# Tuning a minibinder against LolB

The target is the outer-membrane lipoprotein LolB from Thiobacillus denitrificans.

Target sequence: CATVAPPPQAAIPVPLADAWTLQGRLGVQTERESLSGQIRWQHGGGVDQVLLTSPLGQGVARIVRDPEGVSLELPGQPVRRATDVDTLTRDALGYELPVAGLAWWIQARPDPLREAAVALGDDGRPARIVQDGWTIDYLQYGADARPRKLVVSRAGLEIRLVADSWQSAP

Starting binder sequence: SKEEEKYKKAYFKIAEAIMKKYGDDKKKVDKQMFYLDWIDDEDDIEDFFENVDDFEAMKEILKEALKDDPEMLEKFLKLLEKVKKRKQ

In silico complex, binder last:
């Protein structure tokens, strides 16, 4: 954040979409382990479908979140169900994946229902958001004005995300 | 671009070689994949090499992974040596 430098002339708008598909790379580092793979995330109509795969493309986890609850499927295991995605991912994967917040943060916005701190970069776009005990650092924006690389972290947990492609609405 | 596709192919082959070499050591594989999968540019490649525990093993991984692309192999080996010298 450039608190002493001249303010930007105008903010570069970051697109916002109600429905989208994201494909990218997800890395997770905890105190005990490092994990990585690819993510395919379909969001829309009150539903989130998240597919996590290994770096070589083998399925690792499938998460479905809808108004009635959340389910998580791991290879060779029965489907697990819960009402809270954060708890389910923590219990099943060994780390919390904050899907509800991430749906806003990957579009460079806080979840509008809760308070947040937003720091802007020199280009007038968010450089950092703090919300719900998470810090979101925006390392790179793409040519489409959407975040390309971001880090979502809290004590003991770092989630790295690269958005390789976006499709907003079919 | 053709250049981006060459690097993506290289990363994929390096990942395969890492898994082949360290197969049963899940923690070592996962640590290396965390940095490898993050790579977008040359600085990220250097970061990946900064977090390598065994430079000679990584050299052998690169030789196996990139045996069919001598130009890319040379580039990656130069970057590995650059990082190795920095850590000495």
């Amino acid at each position: 954040c450039a608190t002493v430098a001249p303010p930007p002339q105008a903010a570069i708008p970051v697109p916002l979409a109600d429905a989208w598909t994201l494909q990218g790379r997800l890395g997770v580092q905890t105190e005990r382990e490092s994990l990585s793979g690819q993510i395919r995330w379909q969001h829309g109509g009150g539903v989130d479908q998240v597919l996590l795969t290994s770096p070589l493309g083998q399925g690792v986890a499938r998460i479905v979140r809808d108004p009635e609850g959340v389910s998580l499927e791991l290879p060779g295991q029965p489907v697990r169900r819960a009402t809270d995605v954060d708890t389910l991912t923590r219990d099943a994967l060994g780390y919390e994946l904050p899907v509800a917040g991430l749906a806003w943060w990957i579009q460079a916005r806080p979840d509008p229902l809760r308070e947040a701190a937003v720091a802007l970069g020199d280009d007038g776009r968010p450089a950092r958001i703090v919300q719900d005990g998470w810090t979101i650092d925006y390392l790179q924006y793409g040519a489409d004005a959407r975040p390309r690389k971001l880090v979502v972290s809290r004590a003991g947990l770092e989630i790295r995300l690269v958005a390789d492609s976006w499709q907003s609405a079919p | 671009s053709k250049e981006e596709e060459k690097y993506k192919k290289a990363y994929f082959k390096i990942a395969e070689a890492i898994m082949k070499k360290y197969g049963d050591d899940k923690k070592k594989v996962d640590k290396q994949m965390f940095y490898l999968d993050w790579i977008d540019d040359e600085d990220d490649i250097e970061d990946f090499f900064e977090n390598v525990d065994d430079f000679e093993a990584m050299k052998e991984i690169l030789k196996e992974a990139l045996k069919d692309d001598p130009e890319m192999l040379e580039k990656f080996l130069k970057l590995l040596e650059k990082v190795k010298k920095r850590k000495q």

All structures and binding outcomes described here are computed predictions rather than measurements.

## Helix 2 and the loop that follows it

The first trial, D30→Q, is predicted to make the binder hold the target no differently. D30, in helix 2, only grazes target S34, and the glutamine cannot be placed with confidence. The starting sequence remains the working design, the best so far, on which the next trial is built.

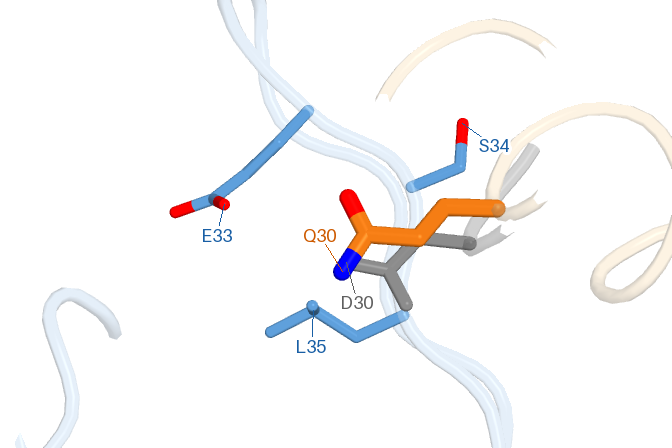
D30→Q near target E33, S34 and L35, with the old side chain in gray, the new one in orange and target residues in blue. Dashes in these pictures mark polar contacts in a single prediction; the text counts only contacts that most of the models share.

With M19→Y and M33→H together, the binder is expected to bind just like the working design. In helix 1, M19 has no steady partner, whereas the tyrosine rests on target L56. In helix 2, M33 only brushes target S36, whereas the histidine makes a backbone hydrogen bond to it and lies against target P55. Extra contacts do not necessarily improve a design, and neither edit is kept.

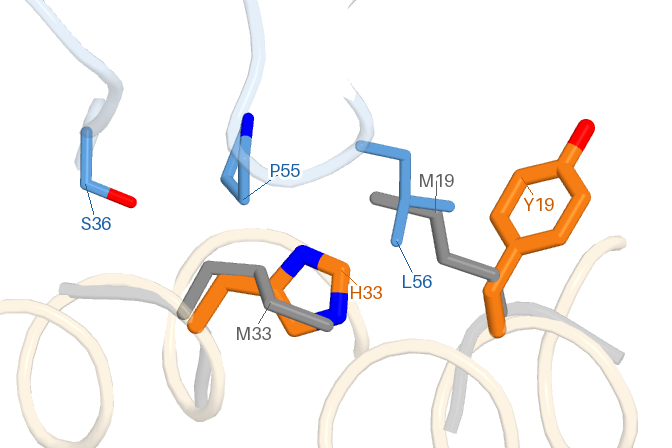
M33→H and M19→Y with target S36, P55 and L56.

The D37→M edit greatly enhances predicted affinity. D37, in helix 2, makes a backbone hydrogen bond to target R25 and rests against target S36. Methionine preserves these interactions and also fits against target R25, G37 and P55. The likely explanation is that a flexible, nonpolar side chain covers this patch of strands and loop better than a short carboxylate, which is costly to remove from water. M37 enters the working design.

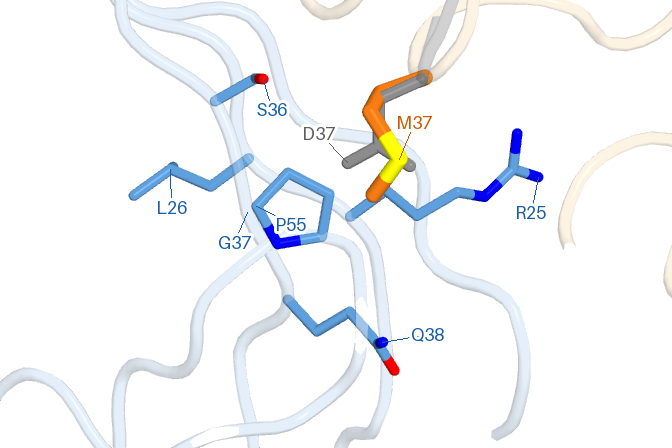
D37→M among target R25, S36, G37, Q38 and P55.

If the binder is edited by D40→M, it is expected to bind just as strongly. D40, in the loop after helix 2, forms salt bridges with target R25 and R148 and touches K149, but sits near the like charge of target D164. Methionine instead lies against target Q140, R148, K149 and V162. Elsewhere, binder E4 and Y11 gain contacts while F12 and M37 lose some. New packing and relief of repulsion may offset the lost salt bridges. D40 stays.

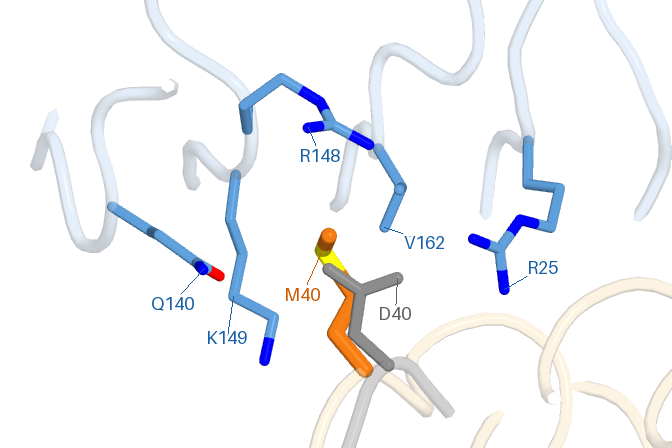
D40→M with target R25, Q140, R148, K149 and V162.

## The flanking helices and the target's arginines

Together, E4→Q and D47→E make the binder bind better in the prediction. Neither original residue has a steady target contact. Now Q4, in helix 1, leans on target R148, and E47, in helix 3, forms a salt bridge with target R160, plausibly because glutamate reaches farther than aspartate. Binder Y11 also gains packing and a hydrogen bond with target R25, and binder F12 meets target Q38. The trial cannot say which edit earns the gain, and both are carried forward.

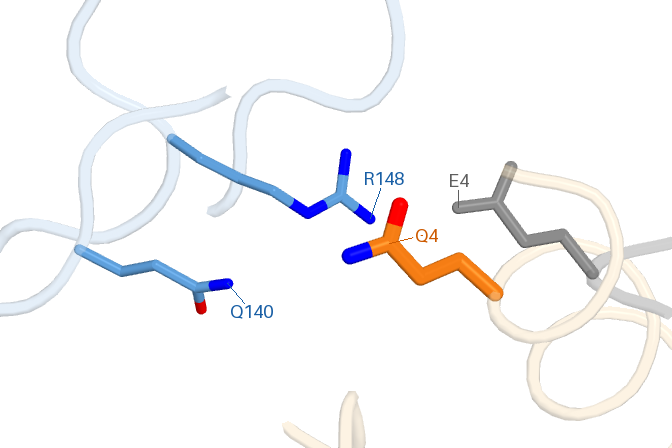
E4→Q beside target Q140 and R148.

## Around the target's S36 strand and P55 loop

With K31→T and M37→W, the binder is predicted to bind more loosely. Position 31, in helix 2, only skims target S34 either way. W37 retains the methionine's contacts, reaches target Q38 and hydrogen bonds to the backbone of target G37. However, binder F12 loses target Q38 and binder E16 loses target L56. The bulky ring may crowd helix 1, although the threonine could also be responsible. Both edits are dropped.

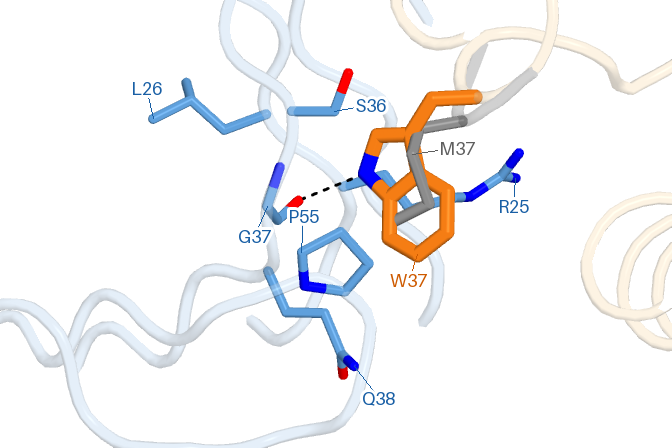
M37→W among target R25, S36, G37, Q38 and P55.

The M33→R edit reduces modelled affinity. In the working design, M33 now rests on target P55, while arginine makes only glancing contact with target S36, P55 and L56. A charged group probably suits this nonpolar loop less well than methionine does. Helix 1 contacts also change: binder Q4 loses target R148, and binder K8 pairs with target D164 but approaches the positive R25 and R148. M33 is retained.

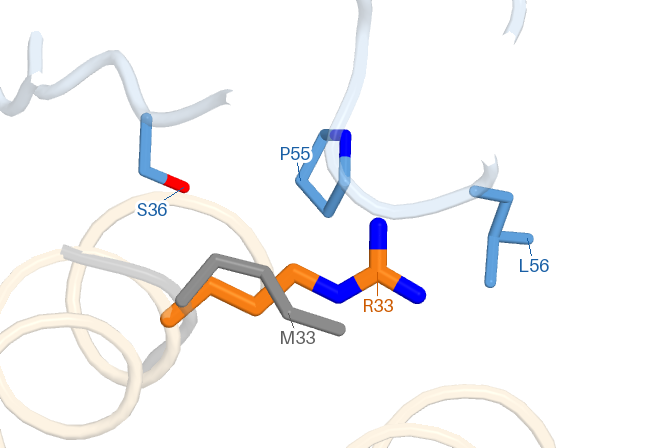
M33→R near target S36, P55 and L56.

If the binder receives A15→V and K31→E, it is expected to bind less strongly. In helix 1, valine turns alanine's faint touch on target L56 into firmer packing, while position 31 stays at the fringe of target S34. Binder Q4 and K8 gain polar contacts, but Y11 loses its hydrogen bond to target R25, and binder M19 and F34 lose target P55 and S34, respectively. The contacts do not single out a cause, and neither edit is kept.

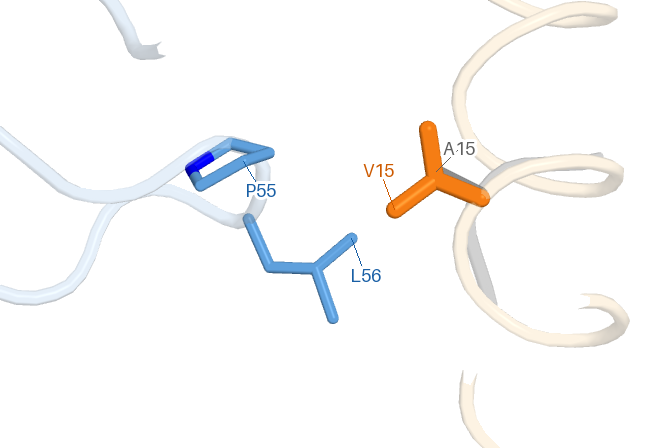
A15→V beside target P55 and L56.

D30→T makes no appreciable difference to predicted binding. Threonine hydrogen bonds to the backbone of target S34, which aspartate hardly reaches. Binder K8 and W38 gain contacts too, but F12, E16 and M19 lose contacts with the target's P55 and L56 loop. The gains and losses may cancel, and D30 stays.

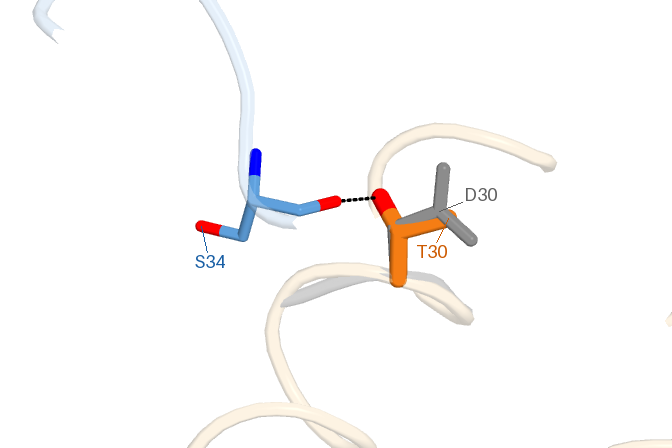
D30→T beside target S34.

## Helix 1 and the rim of the interface

With Y11→I, the binder is predicted to hold the target more tightly. Y11, in helix 1, lies against target R25 and hydrogen bonds to it, whereas isoleucine scarcely reaches it. Binder K8 settles against target D164, while binder F12 and M19 lose target L56 and P55, respectively. These contacts do not readily explain the gain, though a smaller side chain might let the helix sit more comfortably. I11 joins the working design.

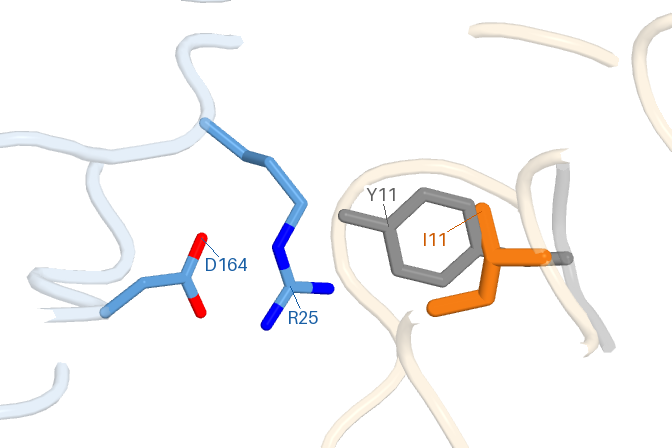
Y11→I near target R25 and D164.

The paired edits K8→Y and E16→M, both in helix 1, reduce predicted affinity. Tyrosine keeps the lysine's contact with target D164, adds target R25 and hydrogen bonds to target Q38. Methionine rests on target L56, as the glutamate does. Removing a positive charge near target D164 may cost more than the new contacts return, but the edits are not tested separately. Both are discarded.

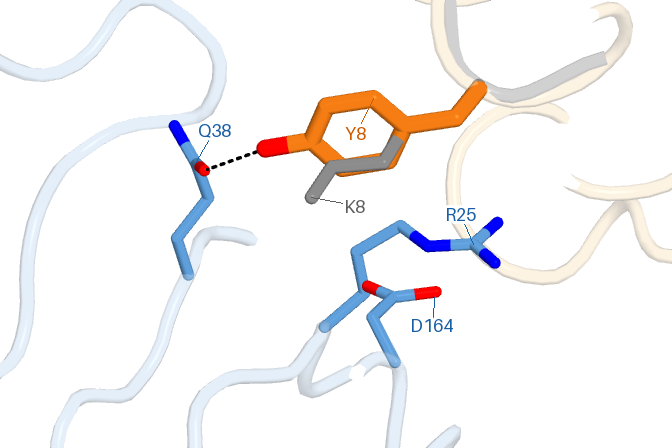
K8→Y with target R25, Q38 and D164.

If the edit is D30→L, the binder is expected to bind just as strongly. Leucine, like aspartate, only brushes target S34, so its nonpolar surface apparently finds little to cover. Binder M33 gains a backbone hydrogen bond to target S36, and binder E16 loses target L56. The working design is unchanged.

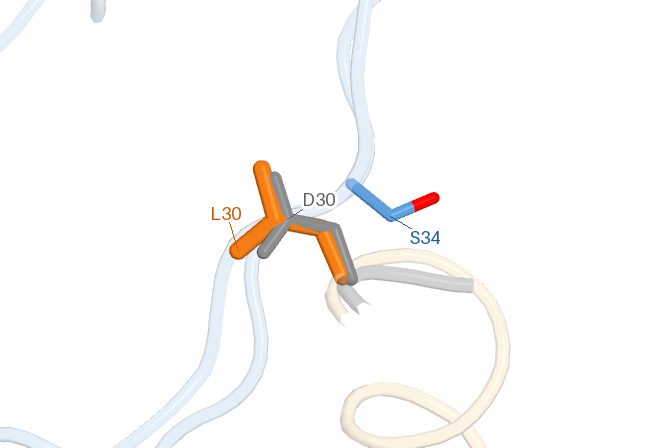
D30→L beside target S34.

Q4→D and E16→F together make the modelled binding worse. D4 keeps the glutamine's contact with target R148 and adds a salt bridge and a backbone hydrogen bond to it. F16, despite its size, has less contact with target L56 than glutamate does. Binder F12 shifts from target Q38 to L56, and binder K8 leaves target D164. An attractive local charge pair may not compensate for changes along the rest of helix 1. Neither edit is kept.

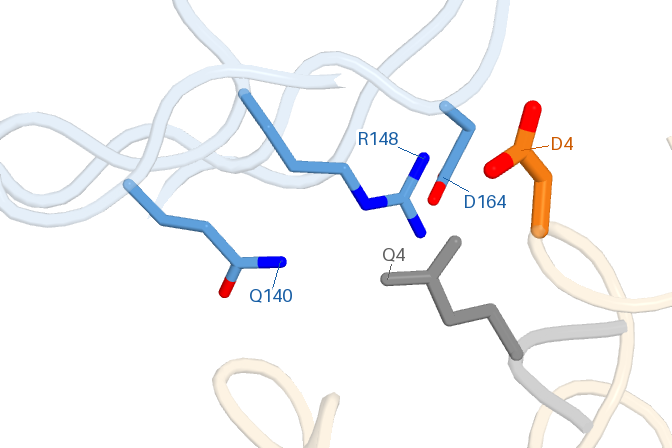
Q4→D with target Q140, R148 and D164.

With D30→Q, now tried on the updated binder, predicted binding again matches the working design. Glutamine skims target E33, S34 and L35, where aspartate skims only S34, and binder K8 loses target D164. Position 30 seems too peripheral to matter much, and D30 remains.

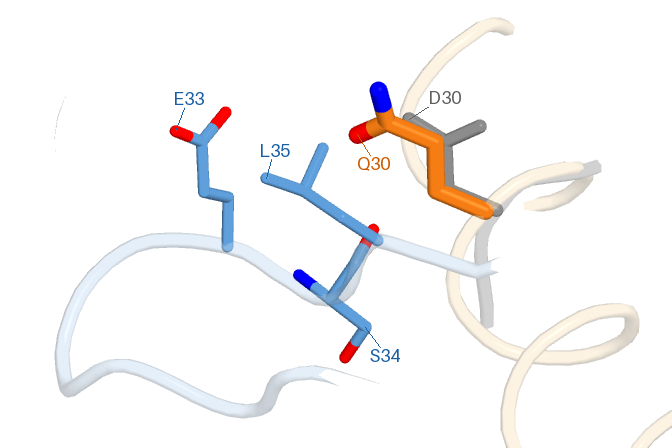
D30→Q near target E33, S34 and L35.

The E16→S edit is neutral for computed affinity. Serine touches target L56 as glutamate does, suggesting that neither length nor negative charge is essential here. Binder K8 again loses target D164 without a penalty, so that contact alone is unlikely to be decisive. E16 stays.

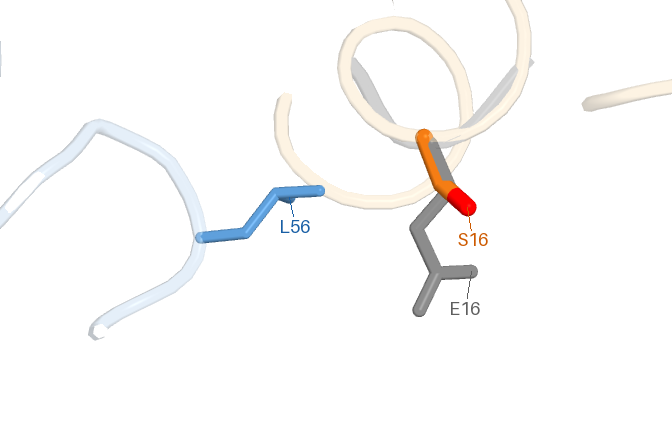
E16→S beside target L56.

## The strand surface around target R160 and R148

If the binder carries Q4→D and F34→W, it is expected to bind slightly less strongly. F34, in helix 2, lies across target G27, V28, Q29, S34 and R160. Tryptophan exchanges target S34 for E158, while the neighboring binder W38 loses target V151 and L161. D4 still touches target R148 and adds a backbone hydrogen bond, this time without a salt bridge. The larger ring may disturb W38, but D4 could share the blame. Both edits are dropped.

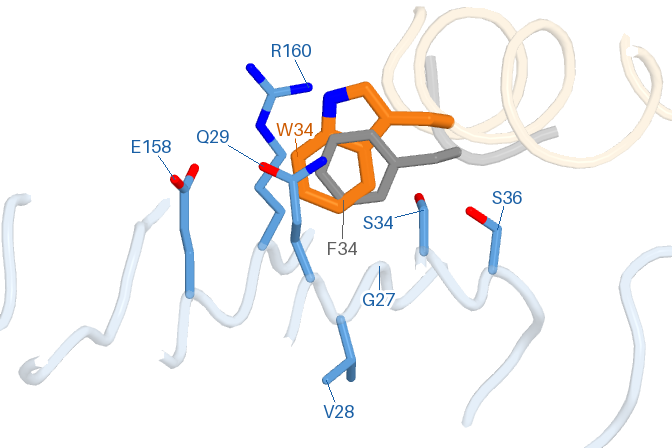
F34→W among target G27, V28, Q29, S34, E158 and R160.

W38→F is predicted to make the binder bind worse. W38, at the end of helix 2, spans target L139, K149, V151, R160, L161 and V162. Phenylalanine no longer reaches V151 or L161, so the smaller ring probably covers too little of this largely nonpolar patch. A new salt bridge from binder D41 to target K149 does not make up the difference, and W38 is retained.

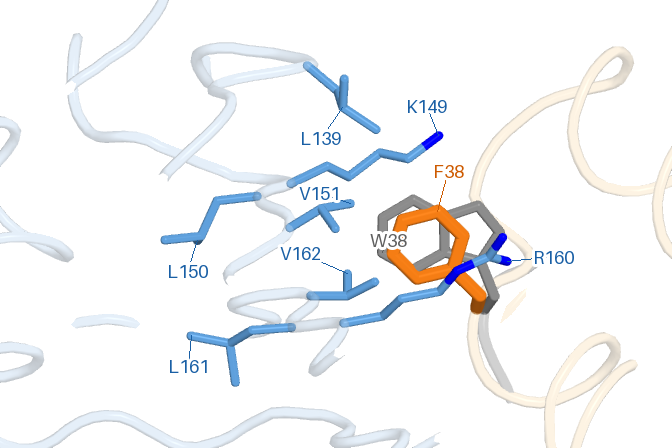
W38→F among target L139, K149, V151, R160, L161 and V162.

With Q4→Y, the modelled binder holds the target more loosely. Tyrosine leaves the glutamine's partner, target R148, for target R25 and D164. Some contacts appear along the target's S34 strand, but binder M37 loses target G37 and binder W38 loses target V151. A large ring at this edge may unsettle the central packing. Q4 stays.

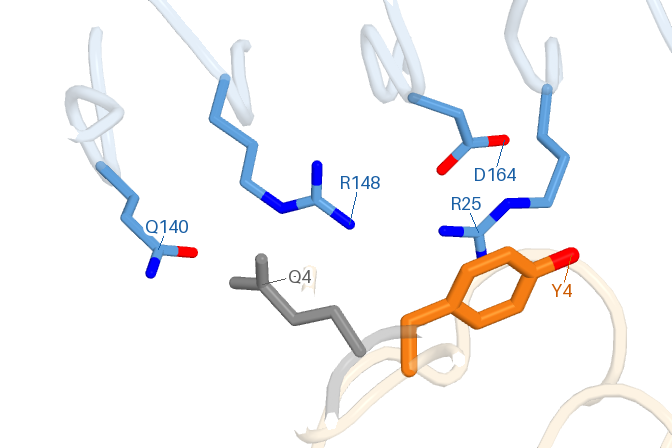
Q4→Y with target R25, Q140, R148 and D164.

## The interface as a whole

The best design overall carries E4→Q, Y11→I, D37→M and D47→E. It is predicted to bind far better than the start, and its interface is modelled with confidence.

Final binder sequence: SKEQEKYKKAIFKIAEAIMKKYGDDKKKVDKQMFYLMWIDDEDDIEEFFENVDDFEAMKEILKEALKDDPEMLEKFLKLLEKVKKRKQ

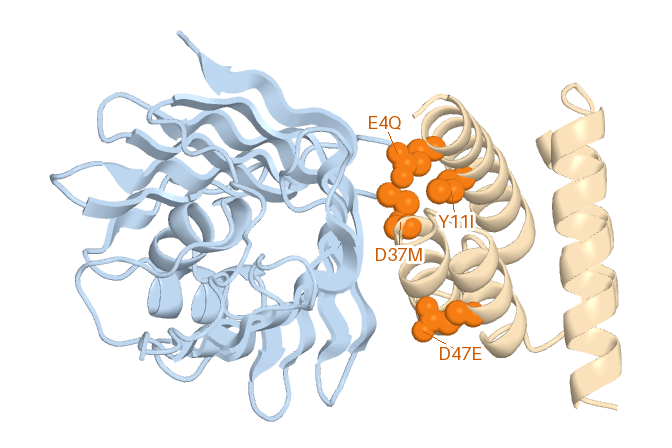
The final complex, with the target in pale blue, the binder in pale orange and side chains that differ from the start as orange spheres.

The predictions favor a nonpolar face on binder helix 2, laid across the target's strands. Methionine at 37, against target R25, S36, G37 and P55, gives the largest gain. Position 38 favors tryptophan over phenylalanine, position 33 favors methionine over arginine, and phenylalanine suffices at 34.

Around this center, the favored binder meets the target's basic residues with polar groups: Q4 against target R148, the backbones of M37 and I39 bonded to target R25, and D44 and E47 paired with target K149 and R160. The benefit of Q4 and E47 is seen only jointly. Binder D40 bridges target R25 and R148, although methionine does about as well. Isoleucine is preferred to tyrosine at binder position 11, while position 30 tolerates every replacement tried.

The predictions argue against R33, F38 and Y4 in the binder. Aromatic replacements at binder positions 8, 16, 34 and 37 also fare worse, only slightly so at 34, but each comes with a second edit, so that warning is less certain. Added peripheral contacts often bring no predicted benefit, and preserving the packing of helix 2 appears to matter more.